Fitting a minibinder to a Gracilimonas response regulator

A protein surface that mixes oily side chains with charged ones poses an awkward chemical problem. A binder gains by covering nonpolar atoms, but pays for any charge it takes out of water without offering a partner. Here that surface belongs to a response regulator transcription factor from Gracilimonas sp., possibly just one domain of it, and the binder is an 86-residue miniprotein.

Target sequence: MDLDKLKTLSGREIEVLKLVAAMKTSAEIAESLLLTPKTVENHRGCIAKKLDLKGNNSVLRYAVKYRTEIKNFTIRPK

Starting binder: MLKEILKELKALIEEYKNVIYKKQDNGDAVVLEGALALIFEIKKDGVYVDILDLKDPENEERLFVKDKKAVEKLREIVERKVEEAA

Folding the sequences together gives this model.
Amino acid sequence: MDLDKLKTLSGREIEVLKLVAAMKTSAEIAESLLLTPKTVENHRGCIAKKLDLKGNNSVLRYAVKYRTEIKNFTIRPK
Amino acid sequence: MLKEILKELKALIEEYKNVIYKKQDNGDAVVLEGALALIFEIKKDGVYVDILDLKDPENEERLFVKDKKAVEKLREIVERKVEEAA
């Protein structure tokens, strides 16, 4: 897992990633965060780019694989 | 043929008691016995299965399941991974 790349994610992108790790769909995430499904899908695309993830379901695969670390991840501080 | 493969995959998953099943945007995801995640990507001629070892995240396998032989190979991998986690 690449913590340096995780630090490049915005706060909203981290919220989305945590919900993907909880295996929520884009529609469920949109409802939870009061966003549209399209906006959630854009965030998932940005997450994939920032984490340099490739292939189908790349963000889902990553989030499930590292779900414990993502759950405990905080942008903030020391 | 795809229908038969999907039936076989469903039967495999149903052999386990502690199953978290979630429909996803492009296929399904399952966590078996808290040990193994399977992510399915359905294609016209078969199913890609990503096999994620939740206790060793760098141990990731991918299998294209197009026939009953491939289902049996998947079954063997899953059985081993679940037993190793026990």

All structures and outcomes here come from a computer model, and none has been tested in the lab. Each trial makes one or two replacements in the baseline, the best binder so far. The first baseline is the starting design, which the model cannot place on the target with confidence.

What happens when the binder's loop residue Leu54 changes to Ile?

Prediction: The variant comes out behind. Ile is just as nonpolar but branches closer to the backbone. Neither version has a reliable placement, so contacts cannot explain the difference, and Leu stays.

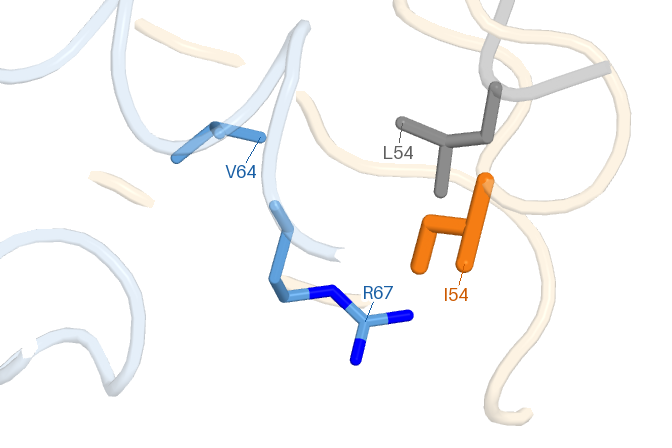
Leu54 to Ile near target Val64 and Arg67, with the old side chain in gray, the new one in orange and target residues in blue. Throughout, dashed lines are the polar contacts of just the one model drawn; a bond that most other predictions lack is treated as absent in the text.

How does the binder fare with Glu58 to Asp and Glu60 to Gln?

Prediction: The calculation disfavors the pair, and it is dropped. One loop acid gets shorter and the other becomes neutral, but the binding position remains uncertain and neither can be singled out.

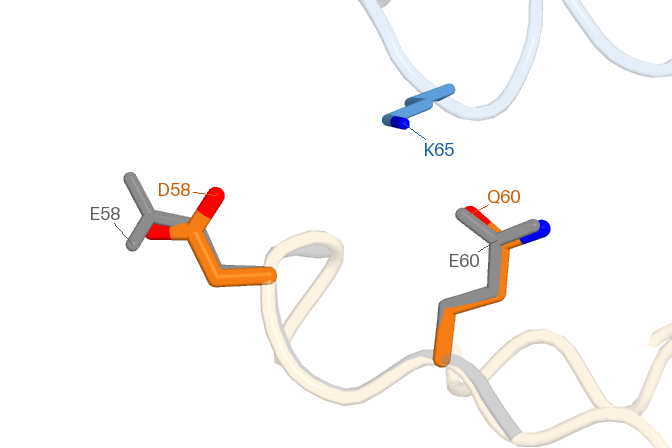
Glu58 to Asp and Glu60 to Gln with target Lys65, the old binder overlaid on the new pose.

What about Lys22 to Phe, on the binder's first strand?

Prediction: Predicted binding is about the same. Trading a positive charge for an aromatic ring leaves the binder without a definite position, and the baseline stands.

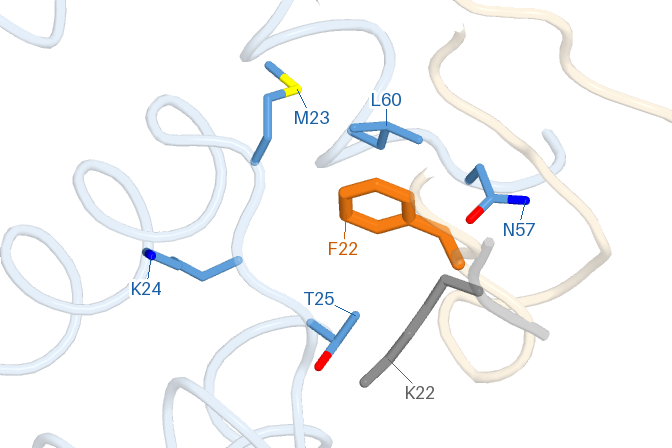
Lys22 to Phe with target Met23, Lys24, Thr25, Asn57 and Leu60, the old binder overlaid on the new pose.

Next, what do Glu41 to Asp and Pro57 to Val do together?

Prediction: They make no real difference and are not kept. Shortening an acid on the binder's third strand and removing a rigid loop proline still yields no trustworthy complex.

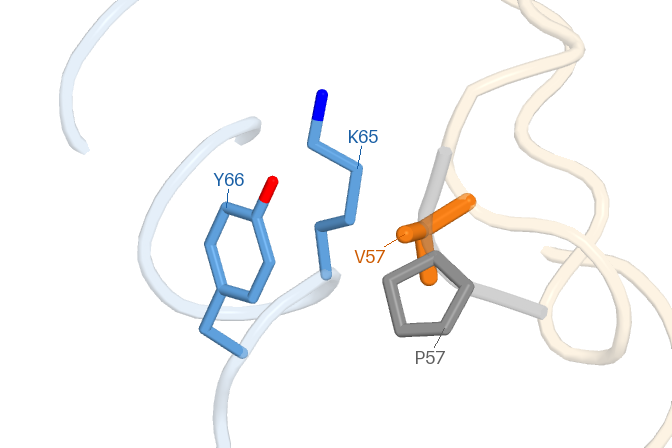
Pro57 to Val near target Lys65 and Tyr66.

How does the model respond to Ile39 to Glu with Glu60 to Lys?

Prediction: This pair falls behind the baseline and is discarded. It puts a charge on the binder's third strand and reverses one in a loop. With no dependable pose, the cause is unclear.

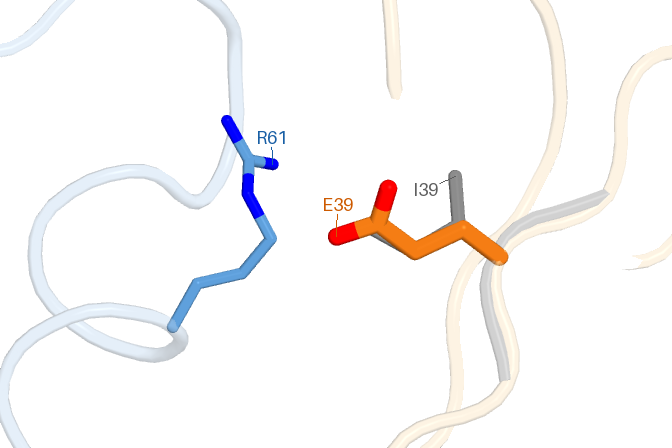
Ile39 to Glu with target Arg61, the old binder overlaid on the new pose.

What follows from Gln24 to Met and Ala29 to Val, on the binder's first and second strands?

Prediction: Predicted binding is far stronger, and a confident pose appears. The binder's Met24 lies against target Met23, Lys24, Thr25 and Leu60, while its Val29 meets target Met23 and Leu60. Both replacements add nonpolar surface, which probably lets them cover this oily patch, though this trial cannot divide the credit. Both enter the baseline.

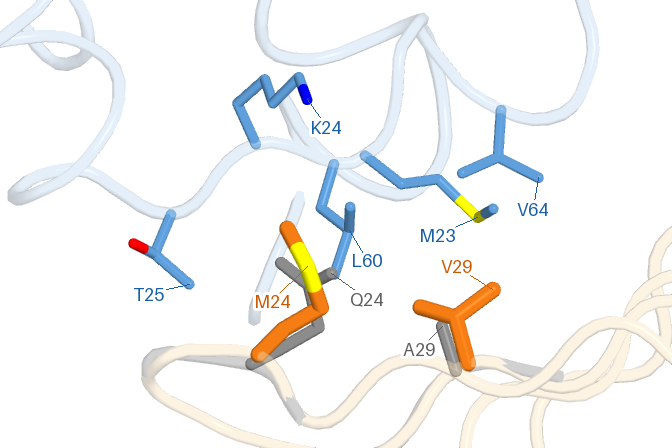
Gln24 to Met and Ala29 to Val with target Met23, Lys24, Thr25, Leu60 and Val64.

What is the effect of Leu52 to Phe, on the binder's fourth strand?

Prediction: The variant comes out ahead and becomes the baseline. Leu touches target Val64, and Phe reaches Lys65 as well. Elsewhere, binder Val29 and Ile39 pick up target Val64, and binder Asp50 forms a salt bridge with target Arg61. Binder Asp25, Ile39 and Glu41 lose contacts with target Thr25, Leu60 and Asn57, respectively. The gain may reflect this wider resettling as much as the ring itself.

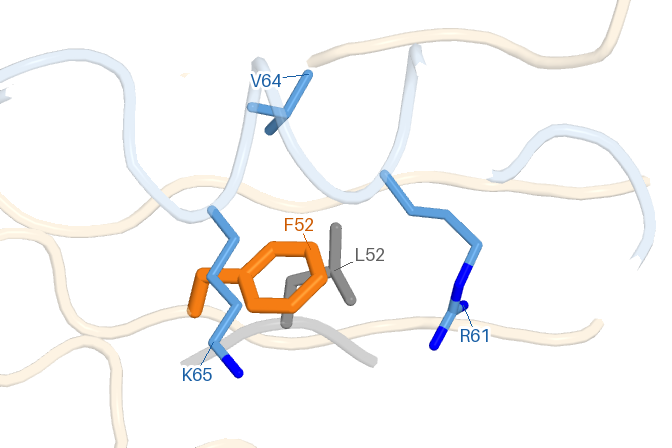
Leu52 to Phe beside target Arg61, Val64 and Lys65.

Where do Lys23 to Arg and Gly27 to Val leave the binder?

Prediction: The calculation favors the pair, and both are carried forward. Binder Arg23 only grazes target Thr25, as Lys did. On the second strand, Val27 brushes target Asn57 and Leu60, where Gly made no lasting contact. Binder Glu60 also settles against target Lys65, while binder Asp25 and Asn26 lose hydrogen bonds involving backbone atoms. Val may stiffen the strand, but these light contacts do not establish which replacement helps.

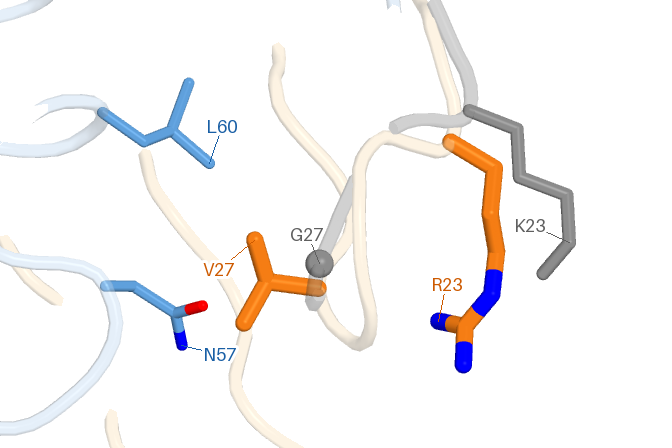
Lys23 to Arg and Gly27 to Val, with target Asn57 and Leu60.

What if the binder's Leu54 changes to Glu?

Prediction: Predicted binding is weaker, so Leu remains. Leu skims target Val64, Lys65, Arg67, Thr68 and Glu69, whereas Glu makes a hydrogen bond to Thr68. That bond may not repay the loss of loose nonpolar cover. Since Ile also fell behind earlier, Leu's shape could matter too.

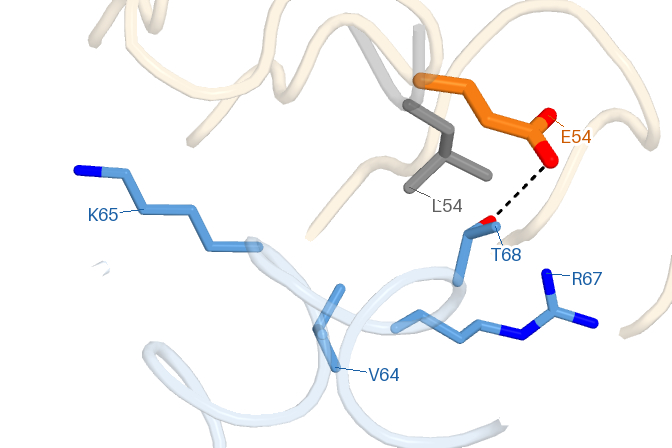
Leu54 to Glu with target Val64, Lys65, Arg67 and Thr68.

How does Arg62 to Trp play out on the binder's fifth strand?

Prediction: The result is about level, and the baseline is unchanged. Binder Arg62 sits near target Arg61, another positive charge. Trp removes that pairing but finds no stable partner, and binder Glu60 stops resting on target Lys65. Any repulsion between the arginines appears to cost little.

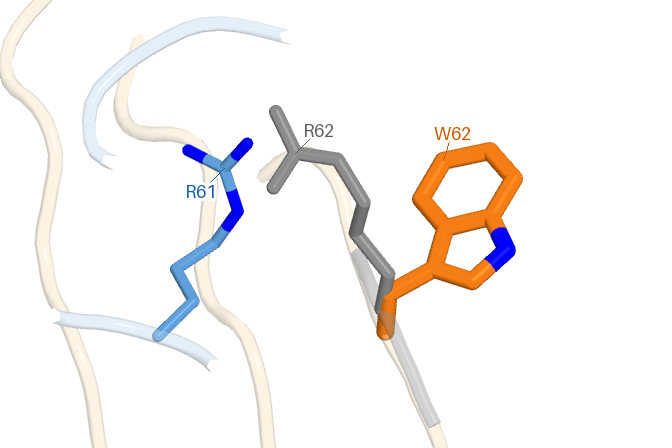
Arg62 to Trp near target Arg61.

What does Ile39 to Asp do in the binder's third strand?

Prediction: The variant comes out far behind and is set aside. Ile rests on target Arg61 and Val64, and with Asp the model no longer places the binder confidently. An acid near Arg61 might look attractive, but this spot seems to need nonpolar packing, which also fits the earlier setback involving Glu39.

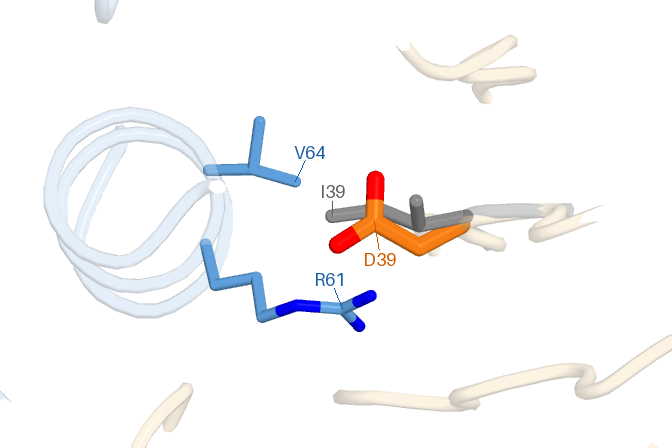
Ile39 to Asp with target Arg61 and Val64, the variant overlaid on the earlier design's pose.

And Val27 to Ile, which adds one carbon to the binder?

Prediction: The calculation strongly disfavors it, so Val stays. Ile presses on target Asn57 and Leu60, which Val only brushes. Binder Glu58 gains packing against target Tyr66, while binder Glu60 loses its packing on target Lys65. The larger side chain may nudge the binder out of its best fit, though the contacts hardly explain so large a drop.

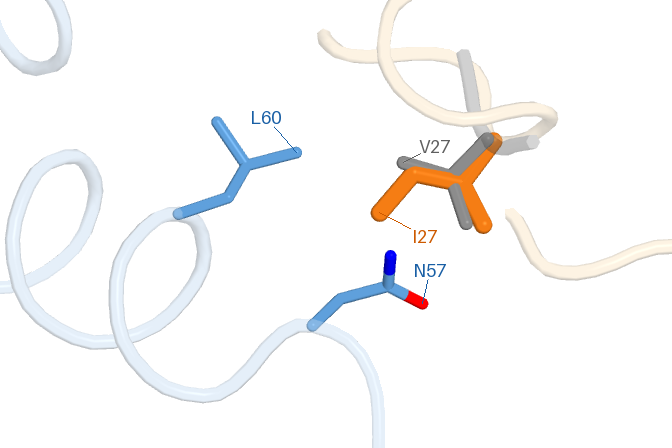
Val27 to Ile beside target Asn57 and Leu60.

What comes of the binder's Glu58 to Asp on its own?

Prediction: Predicted binding barely moves, and Glu is retained. Both acids form a hydrogen bond to target Tyr66, suggesting that this loop can accommodate either length in the current pose.

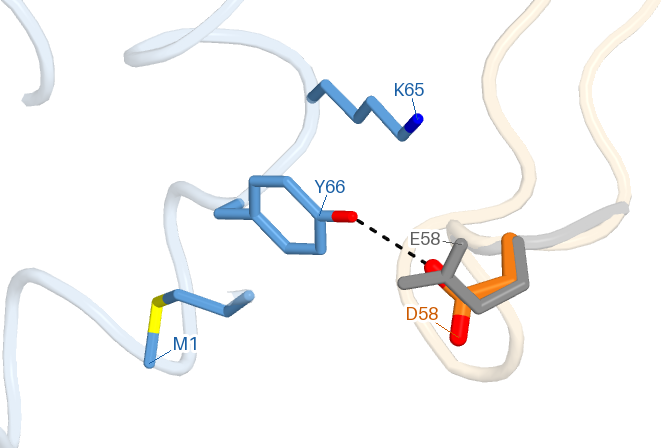
Glu58 to Asp with target Met1, Lys65 and Tyr66.

What happens if the binder's Val29 changes back to Ala?

Prediction: Predicted binding is much weaker, and Val is kept. Val spans target Met23, Leu60 and Val64, while Ala reaches only Met23. The binder also loses packing on target Lys24, Arg61 and Lys65, and gains elsewhere, including a salt bridge from its Glu33 to target Arg67, do not compensate. This isolates Val29 as important, probably because it fills the space among those nonpolar side chains.

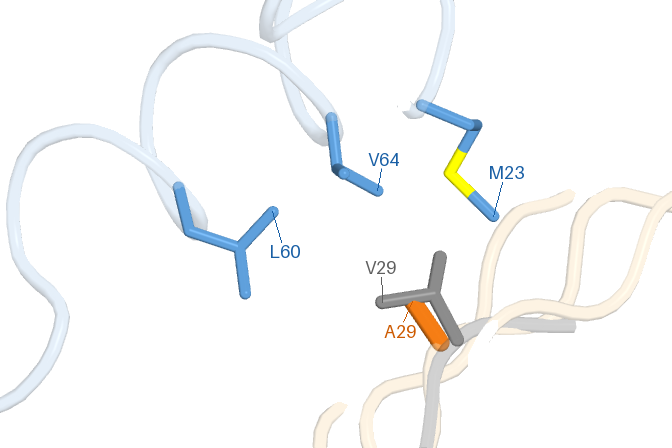
Val29 to Ala with target Met23, Leu60 and Val64.

How about Val29 to Ala together with Phe52 to Leu?

Prediction: This version also lands far behind and is not adopted. Binder Ala29 now scarcely reaches target Met23. Binder Leu52 touches target Arg61 as well as the Val64 and Lys65 that Phe covers, but binder Ile39 slips off target Val64. Ala29 alone already causes a large loss, so little can be concluded about Leu52.

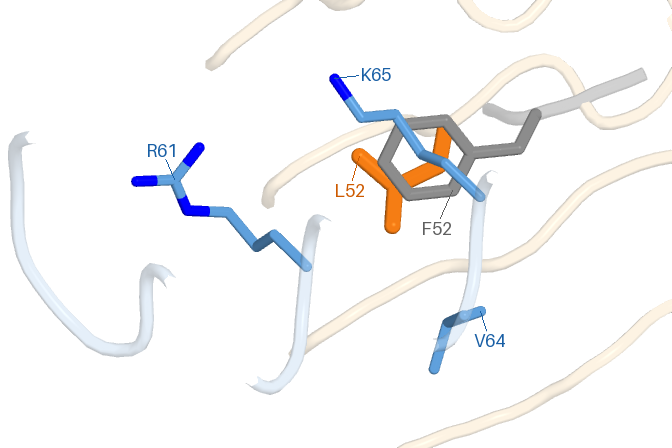
Phe52 to Leu beside target Arg61, Val64 and Lys65.

What does the model make of Asp25 to Glu, in a binder loop?

Prediction: The two are roughly tied, and Asp stays. Asp forms a salt bridge with target Arg44 but lies near the like charge of target Glu41. Glu keeps the bridge, avoids that neighbor, hydrogen bonds to target Asn57 and touches Leu60. Ordering a longer, more flexible side chain may offset those extra contacts.

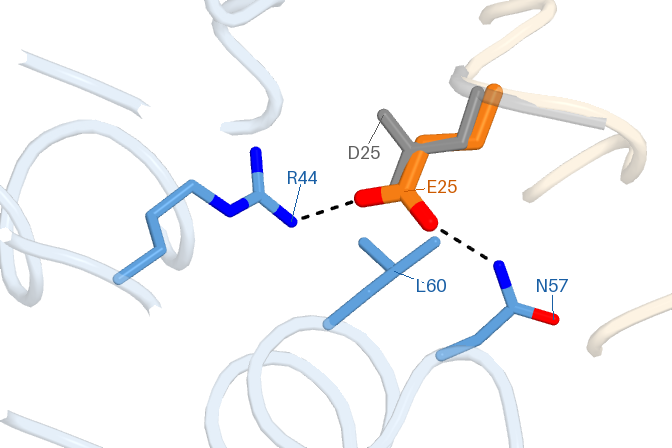
Asp25 to Glu with target Arg44, Asn57 and Leu60.

What results from Phe52 to Asn with Arg62 to Met?

Prediction: The calculation shows no clear preference, so the baseline holds. Binder Asn52 keeps contact with target Lys65 but gives up Val64. Met62 removes the positive charge near target Arg61 without making a steady contact, and binder Asp25 gains a hydrogen bond to target Asn57. The replacements may offset each other, or the ring at position 52 may simply be dispensable.

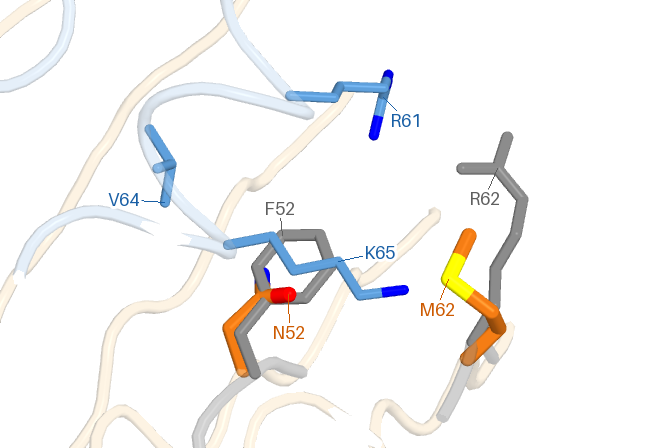
Phe52 to Asn and Arg62 to Met with target Arg61, Val64 and Lys65.

The best design overall carries Lys23 to Arg, Gln24 to Met, Gly27 to Val, Ala29 to Val and Leu52 to Phe. It comes out far ahead of the start in the prediction, with a confidently modelled interface.

Final binder: MLKEILKELKALIEEYKNVIYKRMDNVDVVVLEGALALIFEIKKDGVYVDIFDLKDPENEERLFVKDKKAVEKLREIVERKVEEAA

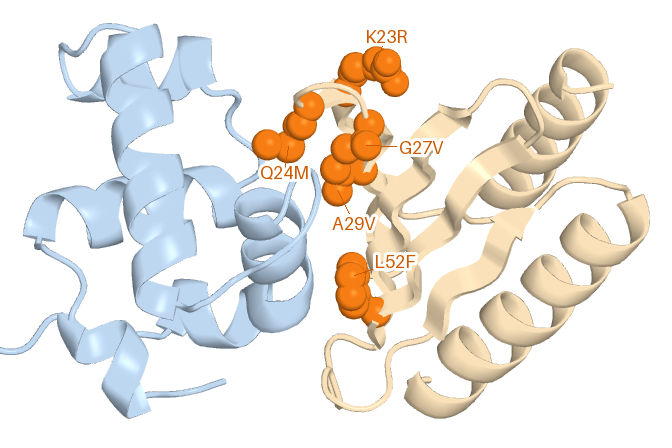
The final complex, with the target in pale blue, the binder in pale orange and side chains that differ from the start as orange spheres.

The predictions favor a binder whose strands lay nonpolar side chains across target Met23, Leu60 and Val64. The clearest needs are Val at binder position 29 and Ile at 39, which also covers target Arg61. Met24 extends that cover, though it is never tested alone. Position 27 suits a compact Val, and 54 prefers Leu. Phe beats Leu at 52, but an aromatic ring is not shown to be essential.

Around this core, the model pairs binder Lys22 with target Glu28, binder Asp25 with target Arg44, binder Glu41 and Asp50 with target Arg61, and binder Glu60 with target Lys65. Either acid serves at binder positions 25 and 58, and removing the charge at 62 brings no evident gain. The predictions argue against shrinking position 29, enlarging 27, or putting an acid at 39 or 54.